Interviewer: The target is a bacterial antitoxin of the YwqK family, and the starting design is a 94-residue minibinder.

Target sequence: MEINKVYGTLDGSWTKWYADGKKEEEGKYKGGIKVGTWSRFSMAGTIVEEWNYDTKGRNLYEITYYDNGTVKEYRVFFSKTIQEYNVDGSIKGDKIPFN

Starting design: DEVVEEMIEIMHEMFFAFMKQYNRVKKLLKKSGGDDAKRLKRQLAKIQKIKSAMKDFIEALLDLDEALKKGKDPKKALKEVLKALKALLKALKQ

Co-folded model of the target and the binder:
């Protein structure tokens, strides 16, 4: 794992790379905190997970994906719920609470 | 306040709907060329602006919710909610 740091406060774009040079994770920092959209990718380069922070660093949501790029889970941190989806995009059951 | 909490939940549902549409258009773009690709790129840009405005509105609603729960003066948070709502409406009209 390679981590790039700038002396002082992390600010701006941040990227983590697999050993083969493909992106593993990327996002932004502002004032030392994560902000905006963060993404994690498989070694094959496909999106696996996306999560988002507001300008105060509050985690808004998390999305996980099937290999074909369709949504698998939508997690909302305010309501503390997860909505699952079938690979065809249809809703898979009721929302599930989490801690 | 239950009204603000419900608005936050509704906005997350709406954001997800636009995120699904964004992903659908992005998938189509990979298979497209020429004028179709240009049209799809413009569509992606429009959807992205809407998604961004929705996230800003959710943030303003979260700030309002927090102020109300802590018994603080909500005036500043209400002004930010209004500003974010106007920006969202502008993005939706494009």
């Amino acid at each position: 794992m390679e981590i790039n740091k700038v002396y002082g406060t992390l600010d701006g774009s941040w990227t983590k790379w697999y050993a083969d040079g493909k992106k593993e994770e990327e996002g932004k920092y502002k004032g030392g905190i994560k902000v905006g959209t963060w993404s994690r990718f498989s070694m094959a380069g496909t999106i696996v997970e996306e999560w988002n922070y507001d300008t105060k660093g509050r985690n808004l949501y998390e999305i996980t994906y099937y290999d074909n790029g369709t949504v698998k889970e939508y997690r909302v941190f305010f309501s503390k719920t997860i909505q699952e989806y079938n690979v065809d995009g249809s809703i898979k059951g009721d929302k599930i609470p989490f801690n | 306040d239950e009204v603000v909490e419900e608005m936050i939940e509704i906005m997350h549902e709406m954001f997800f709907a636009f995120m699904k549409q964004y992903n659908r258009v992005k998938k189509l773009l990979k298979k497209s060329g020429g004028d179709d690709a240009k049209r799809l790129k413009r569509q992606l840009a429009k959807i992205q602006k809407i998604k961004s405005a929705m996230k800003d509105f959710i943030e303003a609603l979260l700030d309002l919710d927090e102020a109300l729960k802590k018994g603080k003066d909500p005036k500043k948070a209400l002004k930010e909610v209004l500003k974010a709502l106007k920006a969202l409406l502008k993005a939706l009209k494009q």

How does the binder sit?

Designer: Two helices lie across the target's strands and loops. On binder helix 1, Glu5, Ile8 and Glu9 gather around target Phe78, while His12, Phe15, Phe16 and Met19 meet a surface rich in tyrosines and aliphatic side chains. On helix 2, Glu59, Asp63 and Glu66 face the target loop from Asp54 to Arg58. All structures and outcomes here are computed predictions, not measurements.

Interviewer: Is the mutant with I8L, L62S and D63R a predicted gain, a loss or neutral?

Designer: A large predicted loss. In the starting design, binder Ile8 and Leu62 rest against target Phe78, and binder Asp63 forms salt bridges with target Lys56 and Arg58. The mutant cannot be placed reliably. Serine offers less nonpolar surface and arginine could repel that loop, but no edit can be blamed individually. The starting design remains the current lead.

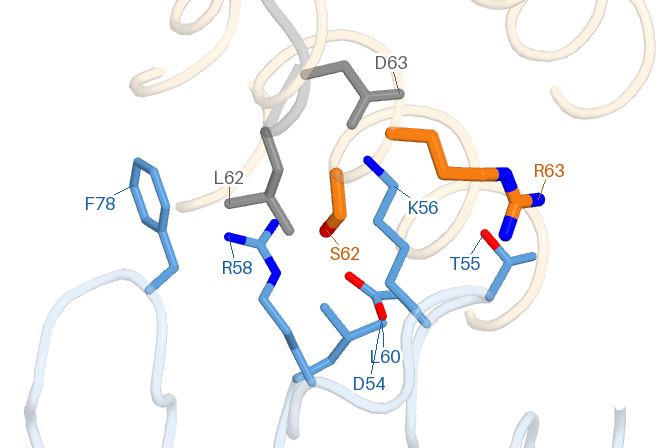
L62S and D63R, with old side chains in gray, new ones in orange, and target residues including Lys56, Arg58 and Phe78 in blue. Only one of the repeated predictions is pictured each time, with dashes for its possible hydrogen bonds; the text counts only contacts that most of the models share.

Interviewer: True or false: E5I is expected to cost some binding.

Designer: True, predicted binding falls, so the edit is dropped. Glutamate and isoleucine both touch target Phe78, and the contacts don't explain the difference.

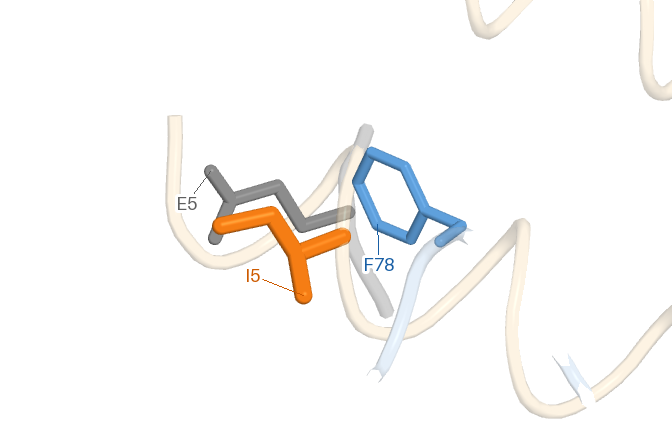
E5I beside target Phe78.

Interviewer: Does F16A leave predicted binding unchanged?

Designer: No, predicted binding drops sharply, and binder Phe16 stays. Its ring lies against target Val71, Tyr74 and Tyr85, whereas alanine reaches only Tyr74. Binder His12 also loses its contact with target Leu60 and its backbone hydrogen bond to Tyr74. New contacts appear, including a salt bridge from binder Lys51 to target Glu50, but apparently cannot make up for so short a side chain.

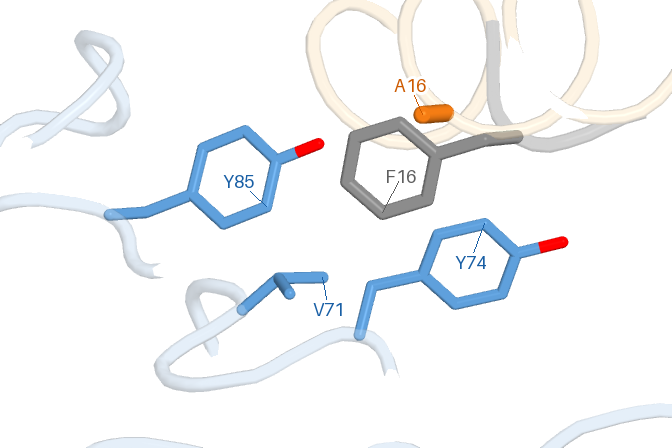
F16A with target Val71, Tyr74 and Tyr85.

Interviewer: Does the D63E mutant hold the target more tightly?

Designer: Seemingly not; its modelled grip is far looser, so binder Asp63 is retained. The aspartate pairs with target Lys56 and Arg58, while the mutant has no dependable placement. Glutamate keeps the charge but adds a methylene, which suggests that length matters here.

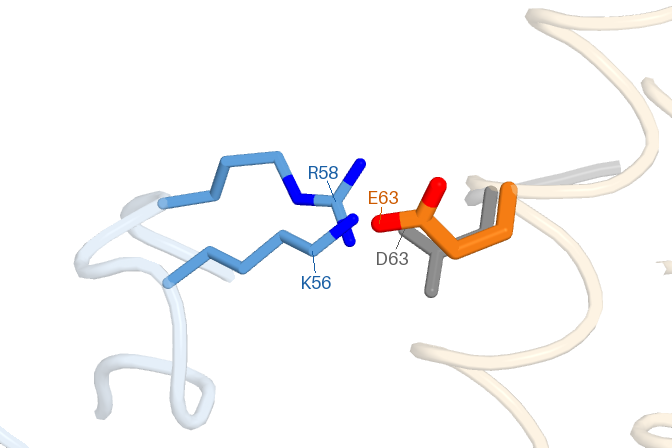
D63E laid onto the earlier design's pose, with target Lys56 and Arg58.

Interviewer: Should the mutant with E5N, F16W and E59Q bind worse than the current lead?

Designer: Yes, it is predicted to be far worse, and we keep none of it. Its position on the target is uncertain. Tryptophan might crowd the site of binder Phe16, and glutamine might alter the hydrogen bonds from binder Glu59 to target Thr55, but the effects of the three edits cannot be separated.

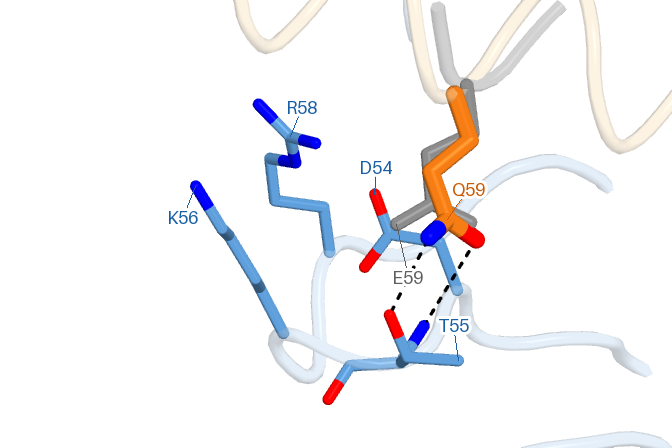
E59Q with target Asp54, Thr55, Lys56 and Arg58.

Interviewer: Would F15H disrupt binding?

Designer: No, it enhances predicted binding, and this mutant becomes the current lead. Histidine leans on target Tyr61, as phenylalanine does. The differences lie around it: binder Phe16 now reaches target Ile63, binder Met19 meets target Tyr61, and binder Lys55 hydrogen-bonds to target Asn52, although binder His12 gives up a hydrogen bond to target Tyr74. The smaller ring may let its neighbours settle more snugly.

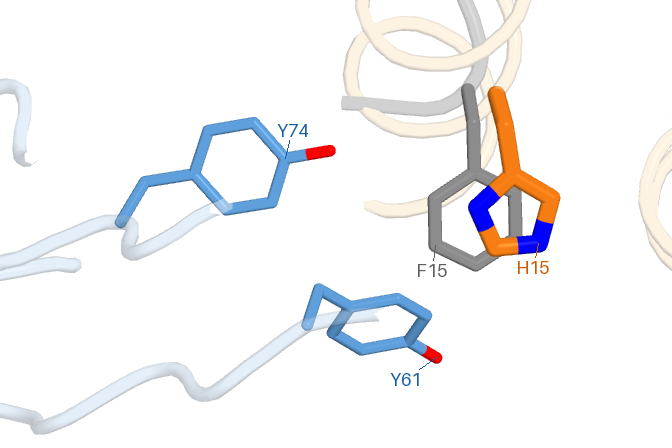
F15H with target Tyr61 and Tyr74.

Interviewer: How would you label I8T: gain, loss or neutral?

Designer: A large loss in computed binding, so binder Ile8 stays. Threonine still touches target Phe78, but binder Glu9 parts from target Ser79 and binder Met19 from target Tyr61, even as binder His12 gains contacts. A smaller, more polar side chain probably covers the Phe78 ring less well.

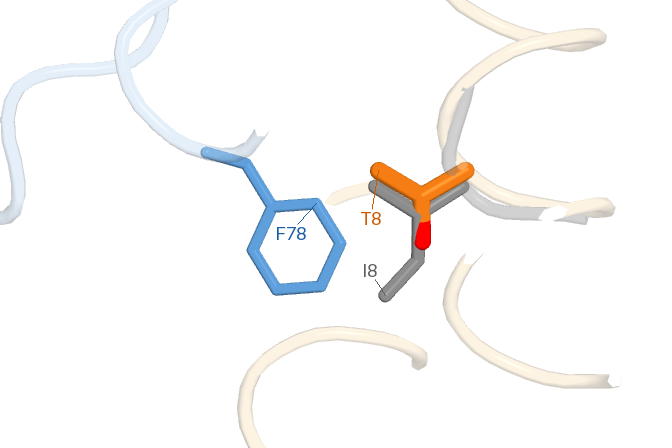
I8T beside target Phe78.

Interviewer: True or false: F16H would cost the binder some of its hold.

Designer: True, the predicted cost is large, and the edit is discarded. Histidine keeps target Tyr74 and Tyr85 and adds a hydrogen bond to the latter, but loses phenylalanine's contacts with target Ile63 and Val71. Binder Met19 also leaves target Tyr61. In this design, the new hydrogen bonding seems too little to repay the lost packing.

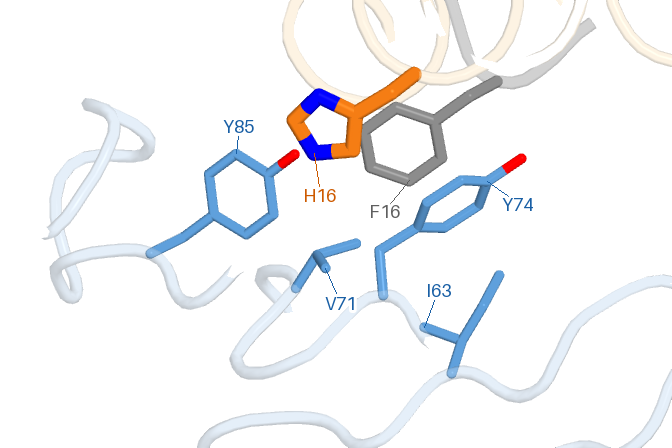
F16H with target Ile63, Val71, Tyr74 and Tyr85.

Interviewer: Do H12I, F16I and E59N together leave binding unchanged?

Designer: No, modelled binding goes far down, so the current lead stands. The edits remove the binder rings that meet target Leu60, Val76 and Tyr85, and shorten the side chain beside target Thr55. Any of these could matter, and with no trustworthy pose the new contacts are unknown.

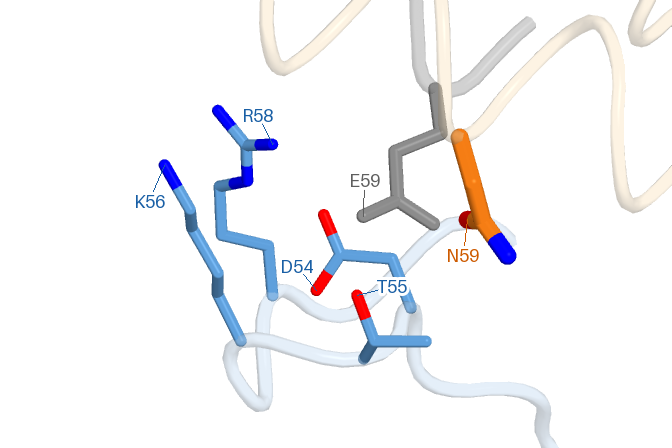
E59N with target Asp54, Thr55, Lys56 and Arg58.

Interviewer: Does the H12F mutant hold on more tightly?

Designer: Seemingly yes, by prediction, and H12F joins F15H in the current lead. Like histidine, phenylalanine sits against target Leu60 and Val76 and keeps the backbone hydrogen bond to target Tyr74. Since the partners are the same, I infer that a larger, nonpolar ring better suits those aliphatic side chains.

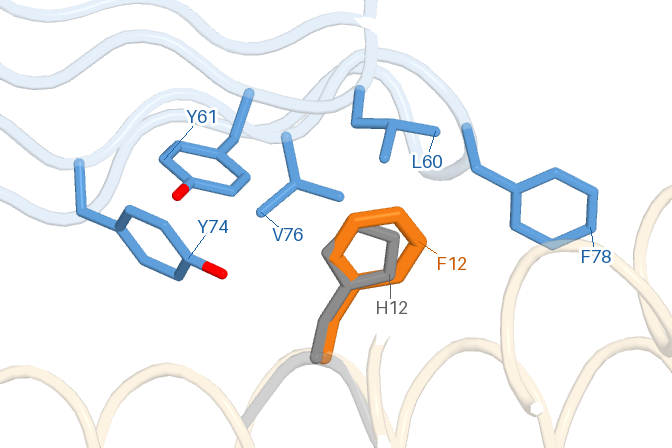
H12F with target Leu60, Tyr61, Tyr74, Val76 and Phe78.

Interviewer: Should we expect L62V to bind worse than the current lead?

Designer: Yes, it is expected to be worse, so binder Leu62 stays. Leucine spans target Arg58 and Phe78, while valine reaches only Arg58. The missing contact is a likely cause, and valine is also less comfortable in a helix.

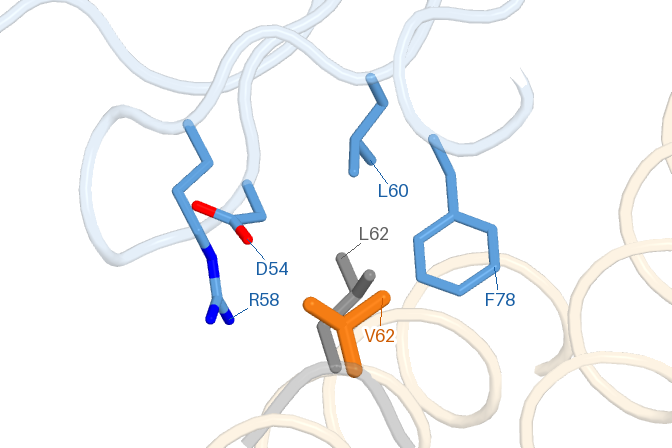
L62V with target Asp54, Arg58, Leu60 and Phe78.

Interviewer: Would E6N, K20L and K55L together disrupt binding?

Designer: No, computed binding improves, and all three enter the current lead. Binder position 6 has no lasting target contact either way. Binder Leu20 grazes target Val71, where lysine has no consistent partner. At binder position 55, lysine's hydrogen bonds to target Asn52 and the Tyr53 backbone give way to leucine's light contact with Asn52, Leu60 and Tyr61. Less charge beside a nonpolar patch may help, but such faint contacts explain little, and no single edit earns the credit.

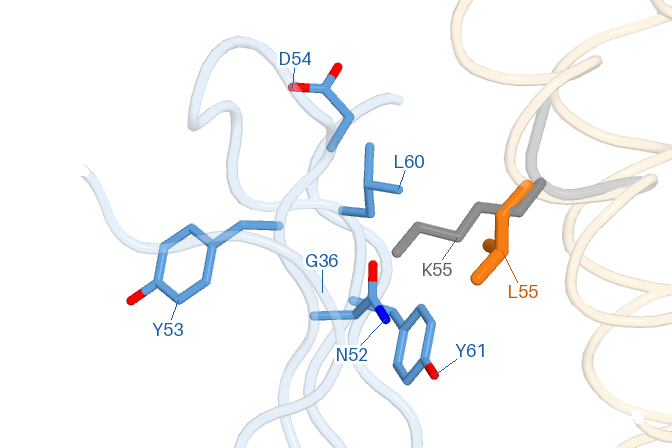
K55L with target residues including Asn52, Tyr53, Leu60 and Tyr61.

Interviewer: Is Y22G a gain, a loss or neutral?

Designer: Neutral for predicted binding, and it is not carried forward. Neither tyrosine nor glycine at this binder position steadily engages the target, which probably explains the indifference.

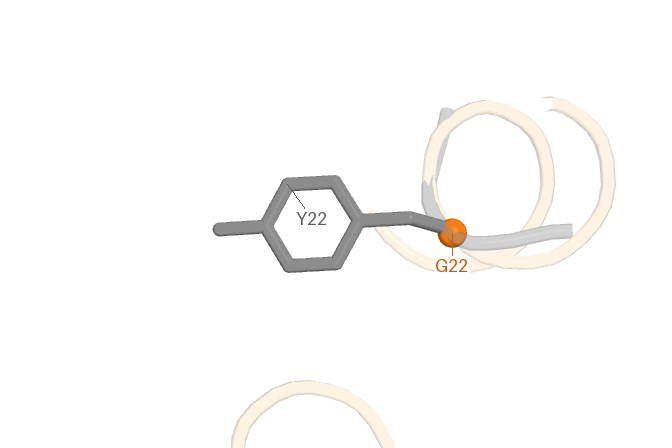
Y22G, with no target residue close enough to be drawn.

Interviewer: True or false: F16E would cost some binding.

Designer: False; predicted binding is about the same, though the current lead keeps Phe16. Glutamate gives up target Ile63 and Val71, but lies against Tyr74 and Gln83, hydrogen-bonds to Tyr85 and takes over the salt bridge to Lys95 from binder Glu13. Binder His15 also picks up target Tyr74, and binder Met19 target Val71. These contacts may compensate in a way that those of the alanine and histidine mutants do not. The surrounding binder differs too, so the comparison is imperfect.

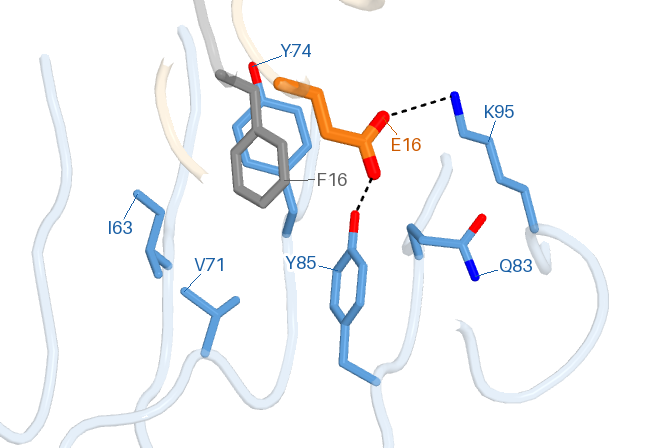
F16E with target Ile63, Val71, Tyr74, Gln83, Tyr85 and Lys95.

Interviewer: Does E5Q leave binding unchanged?

Designer: Yes, it is essentially unchanged in the prediction, and binder Glu5 stays. Both side chains lie along target Phe78. Taken with E5I, this suggests that a long, unbranched polar side chain matters more than its charge.

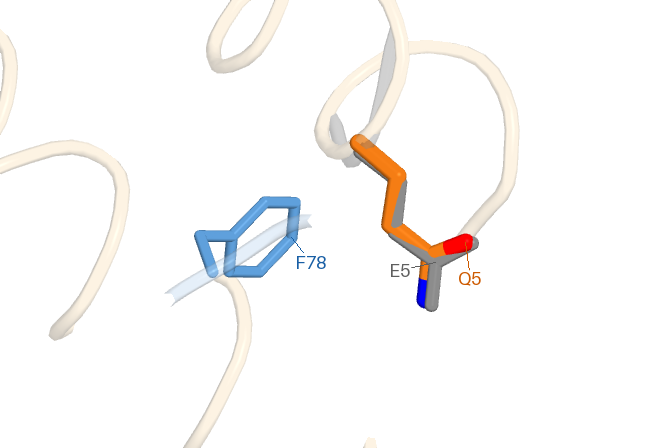
E5Q beside target Phe78.

Interviewer: Does the D65N mutant grip more tightly?

Designer: Seemingly not; its modelled grip stays similar, and the edit is left out. Binder Asp65 rests against target Phe78, while asparagine only brushes it, so neither the charge nor the closer contact appears essential.

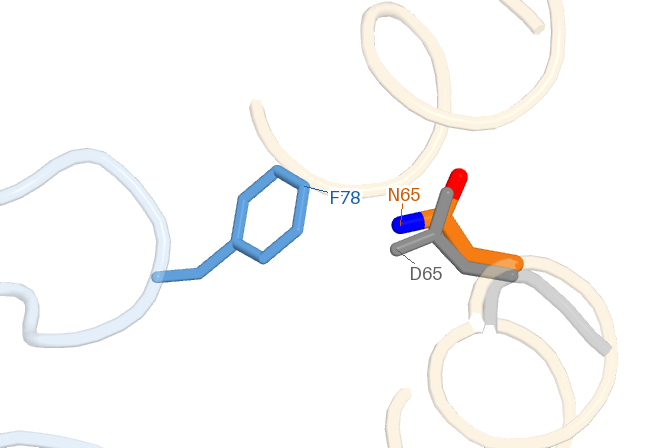
D65N beside target Phe78.

Interviewer: Which design comes out best overall?

Designer: The one carrying E6N, H12F, F15H, K20L and K55L. It is predicted to bind far better than the start, with a confidently modelled interface.

Final design: DEVVENMIEIMFEMHFAFMLQYNRVKKLLKKSGGDDAKRLKRQLAKIQKIKSAMLDFIEALLDLDEALKKGKDPKKALKEVLKALKALLKALKQ

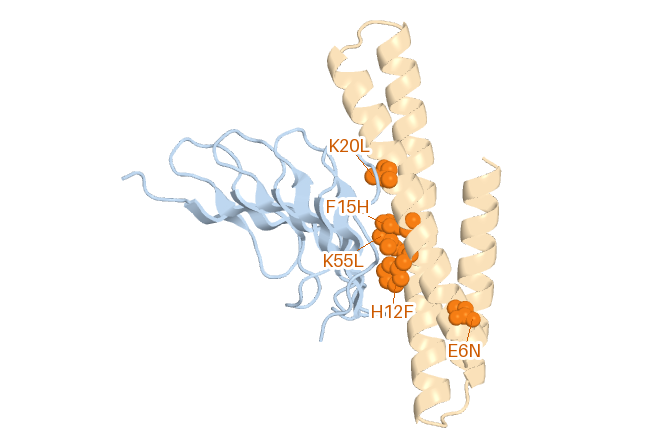
The whole final complex, with the target in pale blue, the binder in pale orange and the side chains that differ from the start as orange spheres.

Interviewer: So what does this target want from a binder?

Designer: The predictions favor nonpolar cover for its strands: binder Phe12 against target Leu60, Tyr61 and Val76, and binder Phe16 against target Ile63, Val71, Tyr74 and Tyr85. Glutamate can stand in at binder position 16 in the final design, apparently by finding polar partners. At binder position 15, beside target Tyr61, histidine is preferred to phenylalanine.

They also favor binder Ile8 and Leu62 around target Phe78, and binder Asp63 facing target Lys56 and Arg58. Binder Glu13 and Glu66 add salt bridges to target Lys95 and Arg58 respectively, though no mutant isolates their worth. Binder Asn6, Leu20 and Leu55 are supported only as a group, while positions 5 and 65 tolerate the matching amides.

The predictions argue against shrinking binder Ile8 to threonine or Leu62 to valine, against alanine or histidine at position 16, and against isoleucine at position 5. At position 63 they favor keeping the short acid, since even glutamate fares far worse.